A tryptophan in a loop near the target's N-terminus is the landmark of this site, and the binder's first loop and several of its helices gather around it. The target is a DUF3465 domain-containing protein from Acetobacteraceae, and the binder is a 90-residue helical minibinder.

Target sequence: MMAATRWPLRGVMGLAALLAVQGAFAPAAHARHHRHRHEAHEESARTGGEGKEKAQPITSPVPESCDNSKFLADLRAAESAQAPHPDRVEHVCGHVMTVAPAKRTRSGLHGYFYVDVGQGVSIRIVSDLDRMTAPTWPWVAKGDQTDVLGRYYYDNPQSQGIDWTHHGTGKSWPVEGYVVVNGTRYQ

Starting binder sequence: PERTYTAEELRSIYRRLMRAGDYENALELKTQFMMYHFWANGDDGYSMDRAARRRAEAADPDGRGPAGRARRERERTPRRNARLMREIFQ

Folding the sequences together gives this model.
């Protein structure tokens, strides 16, 4: 199969205007949790308590407020490494650049959008819509201000994003996420 | 009918936006390209399969089995995409 050689960029009125109005292109060029039951503490038995399963650790503290600088540092570190990067908790804020249609996947119905997190970087948000309490997709639009807590994954530059943006936890991820859109919280 | 753009047109638009200091629209162009190109290729959030993929690759040390073939195919696309991204957005 031949690689794609043309791209449809819908909803980009400014781009079409740039091609048409600026006229200086060569004339044909041309216009995606649950709390702990209890904690693990030192190996000693607690007074009045029974031994409980240790909480699933995370690799870094959960940022209590938006920390785009931490995310950008983690992204640059991931790009510099040539090996798989551990999943990391991230808390980012920014406006929505673009929104994709929902897609049914093996892991559920996913919504996708990109957020401008500064320094010329946008990051894909992958919301598992089957696990969120939210209106019918889409519930974000271009230009909306968002606050996202989730799980940053990186396999390669084209396969990265922030997922786990919903309530509830799993064995592999102990942090409930969310998306706040213009002050309204979805999780 | 839907307007489509070649790599040359995208590069030209991107460069004009950057020269004009219109970094918002330059980022939007790059973002829409990434969304279309990667979303349209059936990407379902690769994080869901990472551990299983690595186990399958480890079980195929010579790379002659299904996991090795899948890895080589998977690696071709990111390399081509990285080159294309450089051609357009640099």
């Amino acid at each position: 199969m031949m690689a794609a050689t043309r791209w449809p960029l819908r909803g980009v009125m400014g781009l079409a205007a740039l091609l048409a109005v600026q006229g200086a292109f060569a004339p044909a060029a041309h216009a995606r949790h649950h709390r702990h039951r209890h904690e693990a503490h030192e190996e000693s038995a607690r007074t009045g308590g029974e031994g409980k399963e240790k909480a699933q650790p995370i690799t870094s503290p959960v940022p209590e407020s938006c920390d785009n600088s931490k995310f950008l540092a983690d992204l640059r570190a991931a790009e510099s490494a040539q090996a798989p990067h551990p999943d990391r908790v991230e808390h980012v804020c920014g406006h929505v650049m673009t929104v994709a249609p929902a897609k049914r996947t093996r892991s559920g119905l996913h919504g996708y959008f990109y957020v401008d997190v500064g320094q010329g970087v946008s990051i894909r948000i992958v919301s598992d819509l089957d696990r969120m309490t939210a209106p019918t997709w889409p519930w974000v639009a271009k230009g909306d201000q968002t606050d996202v807590l989730g799980r940053y994954y990186y396999d390669n530059p084209q396969s990265q994003g922030i997922d786990w943006t919903h309530h509830g936890t799993g064995k592999s991820w102990p942090v409930e996420g969310y998306v706040v859109v213009n002050g309204t919280r979805y999780q | 009918p839907e307007r489509t753009y070649t790599a040359e047109e995208l590069r030209s638009i991107y460069r004009r936006l950057m020269r004009a200091g219109d970094y918002e629209n330059a980022l939007e162009l790059k973002t829409q390209f990434m969304m279309y190109h990667f979303w349209a290729n059936g990407d379902d959030g690769y994080s869901m399969d990472r551990a299983a993929r690595r186990r399958a690759e480890a079980a195929d040390p010579d790379g002659r089995g299904p996991a090795g073939r899948a890895r080589r195919e998977r690696e071709r696309t990111p390399r081509r995409n990285a080159r294309l991204m450089r051609e357009i957005f640099q």

That tryptophan is W7. Binder helix 2 also crosses the target's strands at M97, Y114 and S122, while helix 3 meets a charged patch. All structures, and all verdicts on whether a change helps binding, are computed rather than measured. Each step is compared with the incumbent, the best design so far.

## Step 1: T31V + R50N

Binder T31 lies against target M97 and Y114 and hydrogen-bonds to S122; binder R50 forms salt bridges with target D87 and D155. Relative to the incumbent, the pair is predicted to strongly disfavor complex formation, and is dropped. Valine lacks the hydroxyl for S122, asparagine finds no lasting partner, and the binder shifts. Either loss could be responsible.

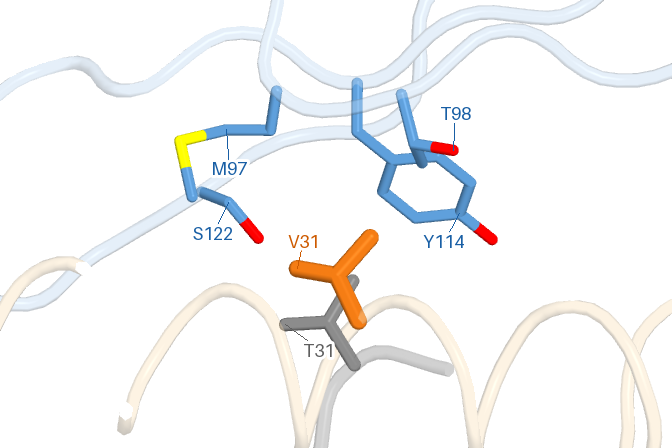
T31V beside target M97, T98, Y114 and S122, with the old side chain gray, the new one orange and target residues blue. In every panel, a dashed line is a polar contact in that particular model; the text follows the consensus of the predictions, so the two can differ.

## Step 2: L10E + Y46F

Binder L10, in helix 1, touches target W7 and L9; the binder's loop residue Y46 has no consistent partner. In this model, the changes leave binding no better or worse, so the incumbent stays. The glutamate gives up leucine's contacts, and the phenylalanine only grazes target S107 and H110. New contacts elsewhere in the shifted pose may compensate.

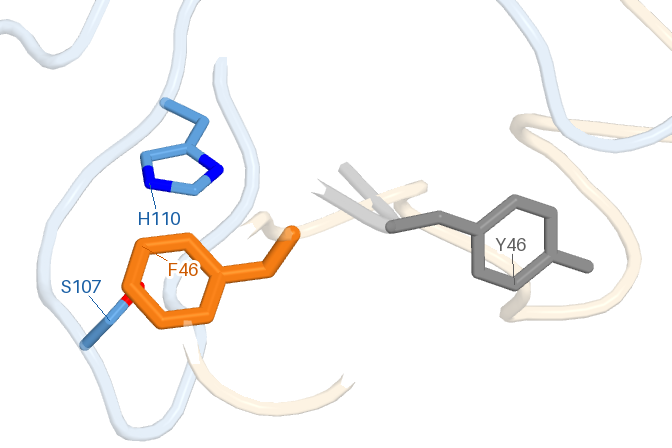
Y46F near target S107 and H110, with the old binder overlaid on the new pose.

## Step 3: Y36T + R50K

Binder Y36, in helix 2, rests on target W7 and P8, while binder R50 pairs with target D87 and D155. The predicted bottom line: binding about unaffected, and neither change is kept. Threonine retains P8 and lysine retains D87, suggesting that a smaller side chain at 36 and another cation at 50 suffice.

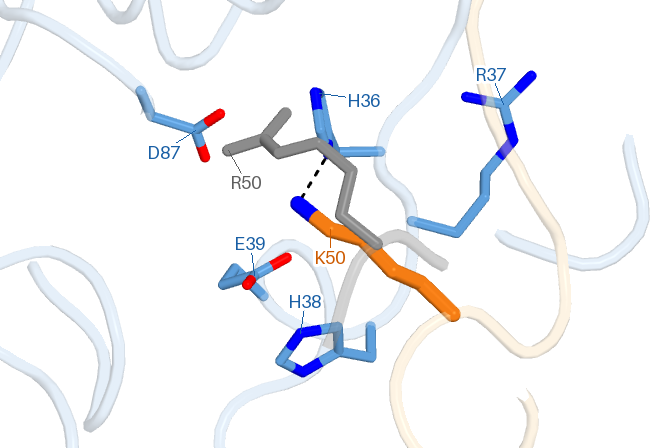
R50K with target H36, R37, H38, E39 and D87, the old binder overlaid on the new pose.

## Step 4: E2R + R54D

Binder E2 forms a salt bridge with target R10; binder R54, in helix 3, brushes target P84 and D155. The variant is expected to engage the target about as tightly as the incumbent, which stays. The new arginine faces a like charge in target R10, and the aspartate meets target K54. Tolerance of both reversals suggests that these charges contribute little.

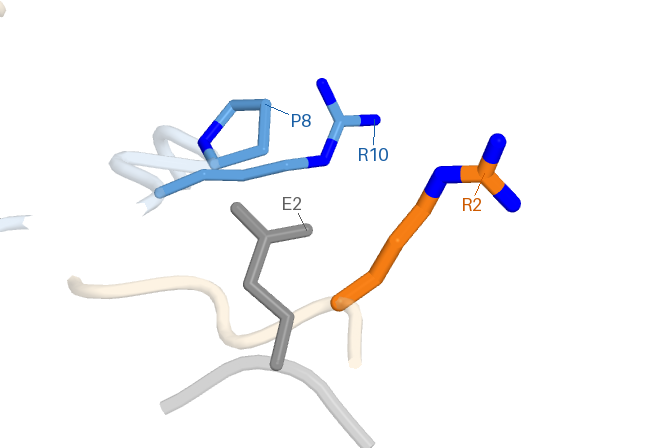
E2R beside target P8 and R10.

## Step 5: W39M

Binder W39, late in helix 2, contacts target A100, P101, K103 and Y112. Relative to the incumbent, W39M is predicted to favor complex formation, and it is carried forward. Methionine keeps only A100, while binder F38 moves from target Q158 onto Y112 and R124. A slimmer, flexible side chain may let its aromatic neighbor settle against the strands.

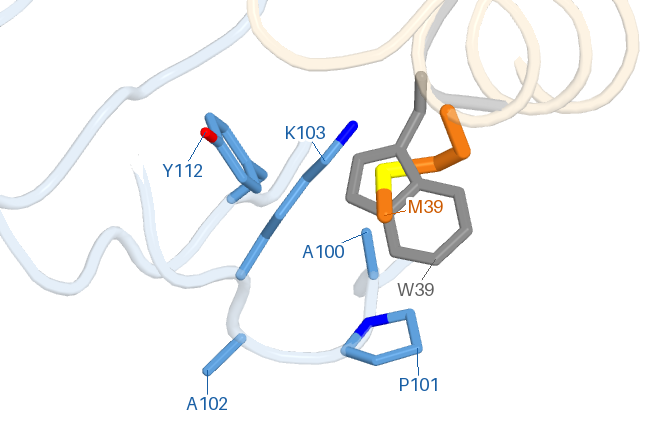
W39M with target A100, P101, A102, K103 and Y112.

## Step 6: L27I + Y36S

Binder L27, in helix 2, nestles among target M97, D116, G120, V121 and S122; binder Y36 covers target W7 and P8. In this model, the pair leaves the binder worse at binding, and is discarded. Isoleucine reaches only M97 and G120, while serine hydrogen-bonds to the P8 backbone. Since a small residue at 36 is tolerated in step 3, isoleucine's branching near the backbone is the likelier cause.

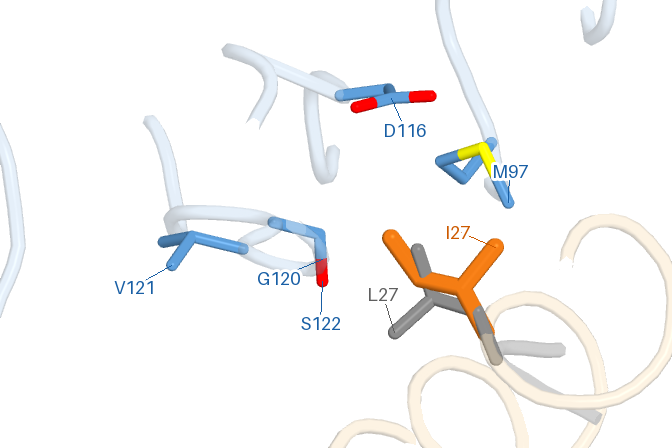
L27I among target M97, D116, G120, V121 and S122.

## Step 7: R3I + T31I

Binder R3 skims the target's W7 loop, and binder T31 hydrogen-bonds to target S122. The computed bottom line: much poorer binding, so the incumbent stands. Binder I3 remains peripheral. Binder I31 touches target M97, T98, Y114 and S122 without the hydrogen bond, and binder L27 loses some packing. Hydrophobic bulk seems a poor substitute for the hydroxyl, though T31I is not tested alone.

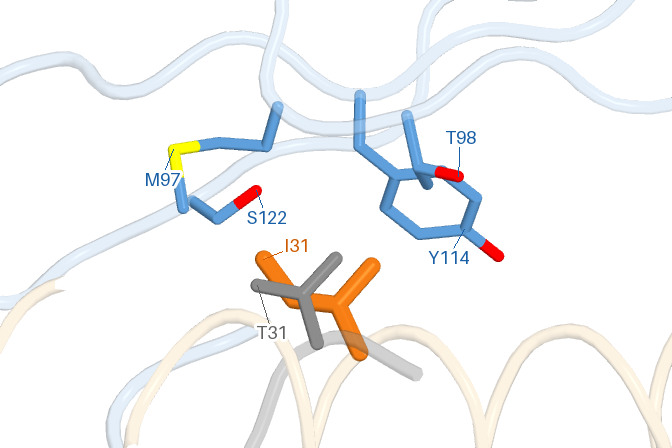
T31I against target M97, T98, Y114 and S122.

## Step 8: Y5W + A40L

Binder Y5 pairs backbone to backbone with target W7 and touches L15 and L19; binder A40 just reaches target M1. The variant is modelled as engaging the target about as tightly as the incumbent, and is not adopted. Tryptophan preserves the pairing and contacts target L9, V12, M13 and A16, while leucine finds no stable partner. One hydrophobic patch apparently replaces another.

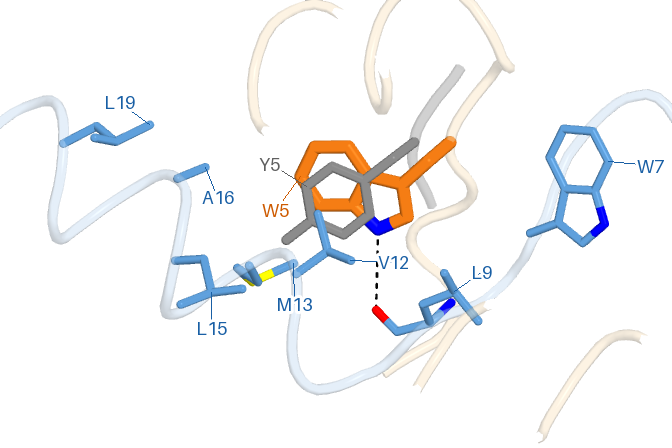
Y5W with target W7, L9, V12, M13, L15, A16 and L19.

## Step 9: A40Y + M85Y

Binder A40, in helix 2, and M85, in helix 4, make glancing contact with target M1 and Q158, respectively. The changes are predicted to leave complex formation essentially unaffected, and the incumbent remains. The tyrosines merely brush target P101 and Q158, probably burying too little surface to matter.

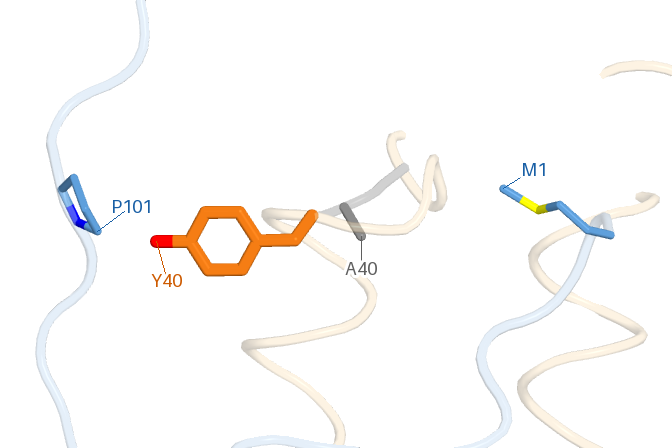
A40Y with target M1 and P101.

## Step 10: E24I + Y36F

Binder E24, in helix 2, hydrogen-bonds to target H95 near the like-charged D116; binder Y36 lies on target W7 and P8. In this model, the pair makes binding worse, and is set aside. Phenylalanine keeps tyrosine's contacts, but isoleucine loses H95 and hardly reaches target M97. The hydrogen bond may be worth more than relief from charge repulsion.

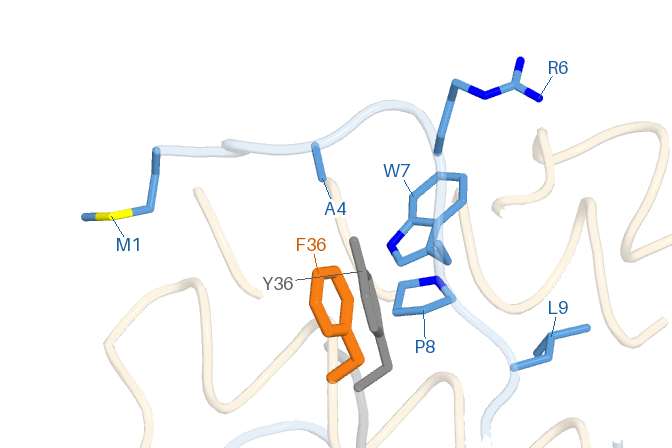
Y36F with target M1, A4, R6, W7, P8 and L9.

## Step 11: K30M + T31D

Binder K30 grazes target G120, while binder T31 sits against target M97 and Y114, bonded to S122. The predicted bottom line: far poorer binding, and the incumbent stays. The binder cannot be placed reliably, so contacts offer no explanation. Burying a carboxylate at 31 would plausibly be costly, but K30M may contribute.

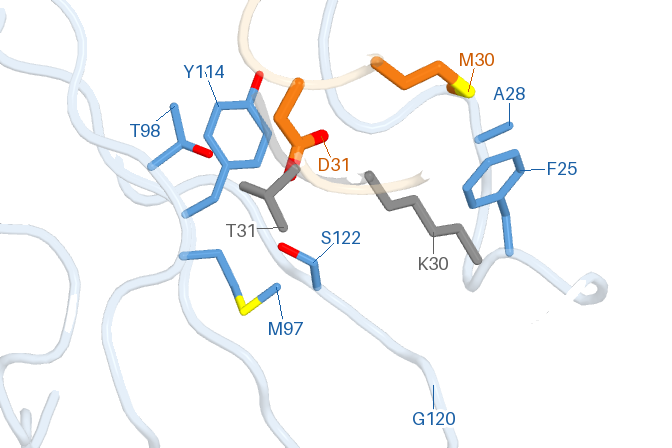
K30M + T31D with target residues including M97, T98, Y114, G120 and S122.

## Step 12: Y46T + M48A

Binder Y46 has no lasting contact, and binder M48, in helix 3, leans on target S107. The binder bearing both changes is expected to engage the target more tightly, and becomes the incumbent. Threonine meets target T105 and H110, while alanine scarcely reaches S107. In the shifted pose, binder D43 and D44 engage target K103, although binder R50 loses its salt bridge to target D87. Together, the smaller side chains may let the loop approach more closely.

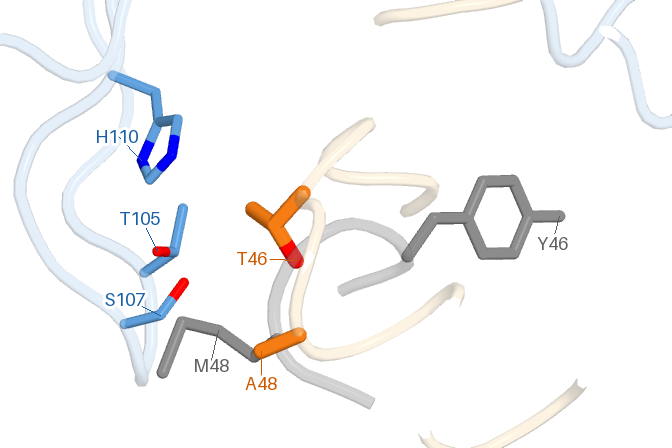
Y46T + M48A near target T105, S107 and H110, with the old binder overlaid on the new pose.

## Step 13: Y5D + L17V

Binder Y5 holds the backbone of target W7, and binder L17, in helix 1, touches target L18. Relative to the incumbent, the pair is computed to strongly disfavor complex formation, and is rejected. Neither new residue maintains a contact, and the binder docks differently. An aromatic at 5 may steady the backbone pairing in these hydrophobic surroundings, but the shorter residue at 17 could also matter.

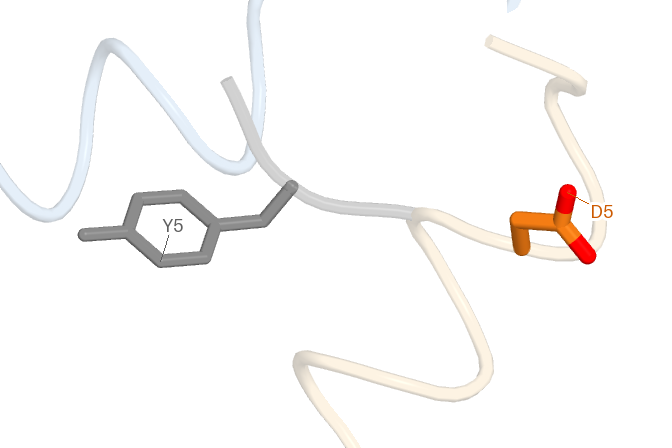
Y5D with the old binder overlaid on the new pose and no target residue near enough to draw.

## Step 14: T77R + P78D

In binder helix 4, T77 has no regular partner and P78 rests against target N156 and Q158. In this model, the pair leaves the binder better at binding, and both changes are carried forward. Aspartate hydrogen-bonds to N156, while arginine stays unengaged. As the pose shifts, binder G45 and S47 gain hydrogen bonds to target Y153 and D87, respectively. These polar contacts may outweigh losses at target K103 and T105, though neither change can be credited alone.

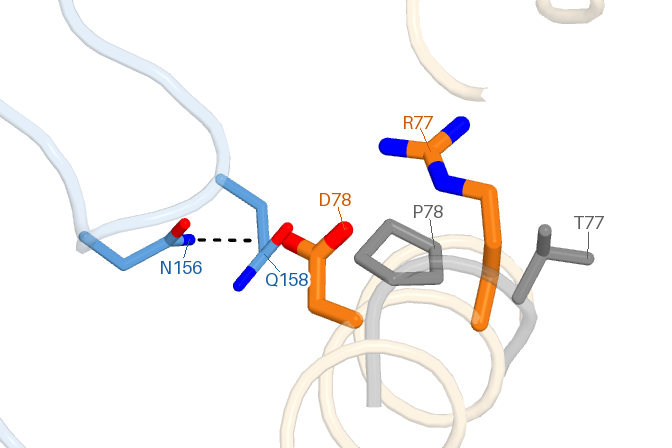
T77R + P78D near target N156 and Q158, with the old binder overlaid on the new pose.

## Step 15: Y36F + A58Y

Binder Y36 contacts target W7 and P8; binder A58, in helix 3, has no steady partner. The modelled bottom line: binding about unchanged, so the incumbent holds. Phenylalanine keeps those contacts and adds target A4, while the new tyrosine remains unengaged. The hydroxyl at 36 looks dispensable, which points to E24I as the problem in step 10.

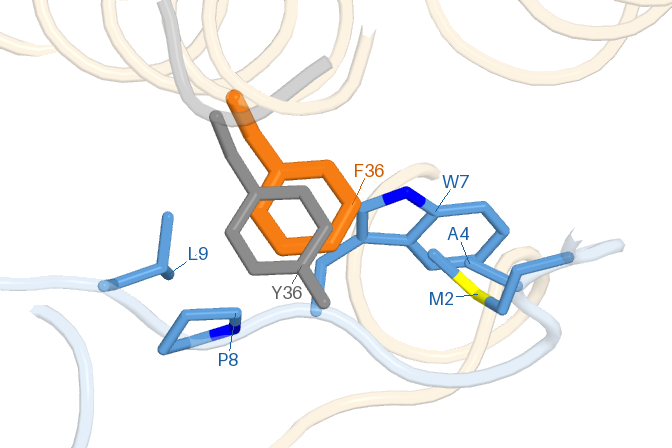
Y36F with target M2, A4, W7, P8 and L9.

## Step 16: M35L + A52R

Binder M35, in helix 2, lies across target T98, A100 and Y114; binder A52, in helix 3, makes no sustained contact. The variant is predicted to engage the target about as tightly as the incumbent, and is not kept. Leucine retains A100 and Y114, probably the useful packing. Arginine approaches the like-charged target R106 without an evident net penalty.

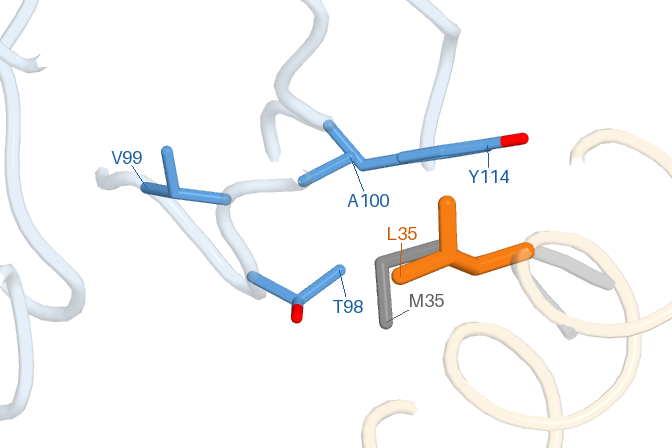
M35L against target T98, V99, A100 and Y114.

## What this target wants

The best design carries W39M + Y46T + M48A + T77R + P78D. Its modelled interface is confident, and its predicted binding is far better than that of the start.

Final binder sequence: PERTYTAEELRSIYRRLMRAGDYENALELKTQFMMYHFMANGDDGTSADRAARRRAEAADPDGRGPAGRARRERERRDRRNARLMREIFQ

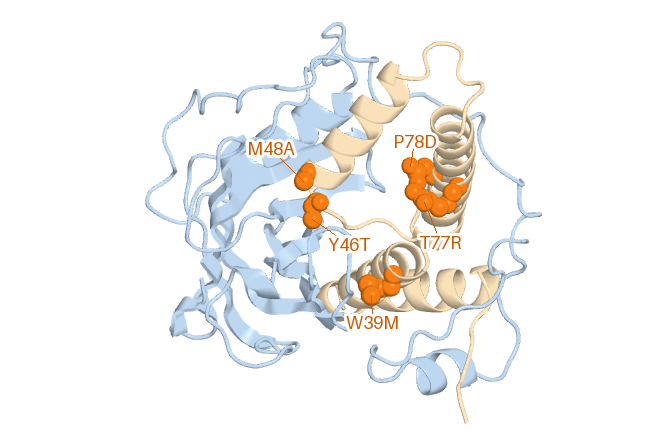
The final complex, with the target pale blue, the binder pale orange and side chains that differ from the start as orange spheres.

The predictions favor a binder whose helix 2 fits closely on the target's strands: a small hydroxyl-bearing residue at 31 for target S122, leucine at 27 beside target M97, and a hydrogen-bonding residue at 24 for target H95. Binder position 35 accepts methionine or leucine, and 39 prefers methionine to tryptophan, the only preference tested in isolation. Around target W7, they favor an aromatic at binder position 5 together with leucine at 17, while 36 is more forgiving.

Farther along the binder, they favor small residues at 46 and 48, a cation at 50 facing target D87, and arginine at 77 alongside an aspartate at 78 that reaches target N156. They argue against a hydrophobic or acidic residue at 31, isoleucine at 24 or 27, and aspartate at 5 combined with valine at 17. Extra bulk at the peripheral positions 40, 58 and 85 brings no predicted gain.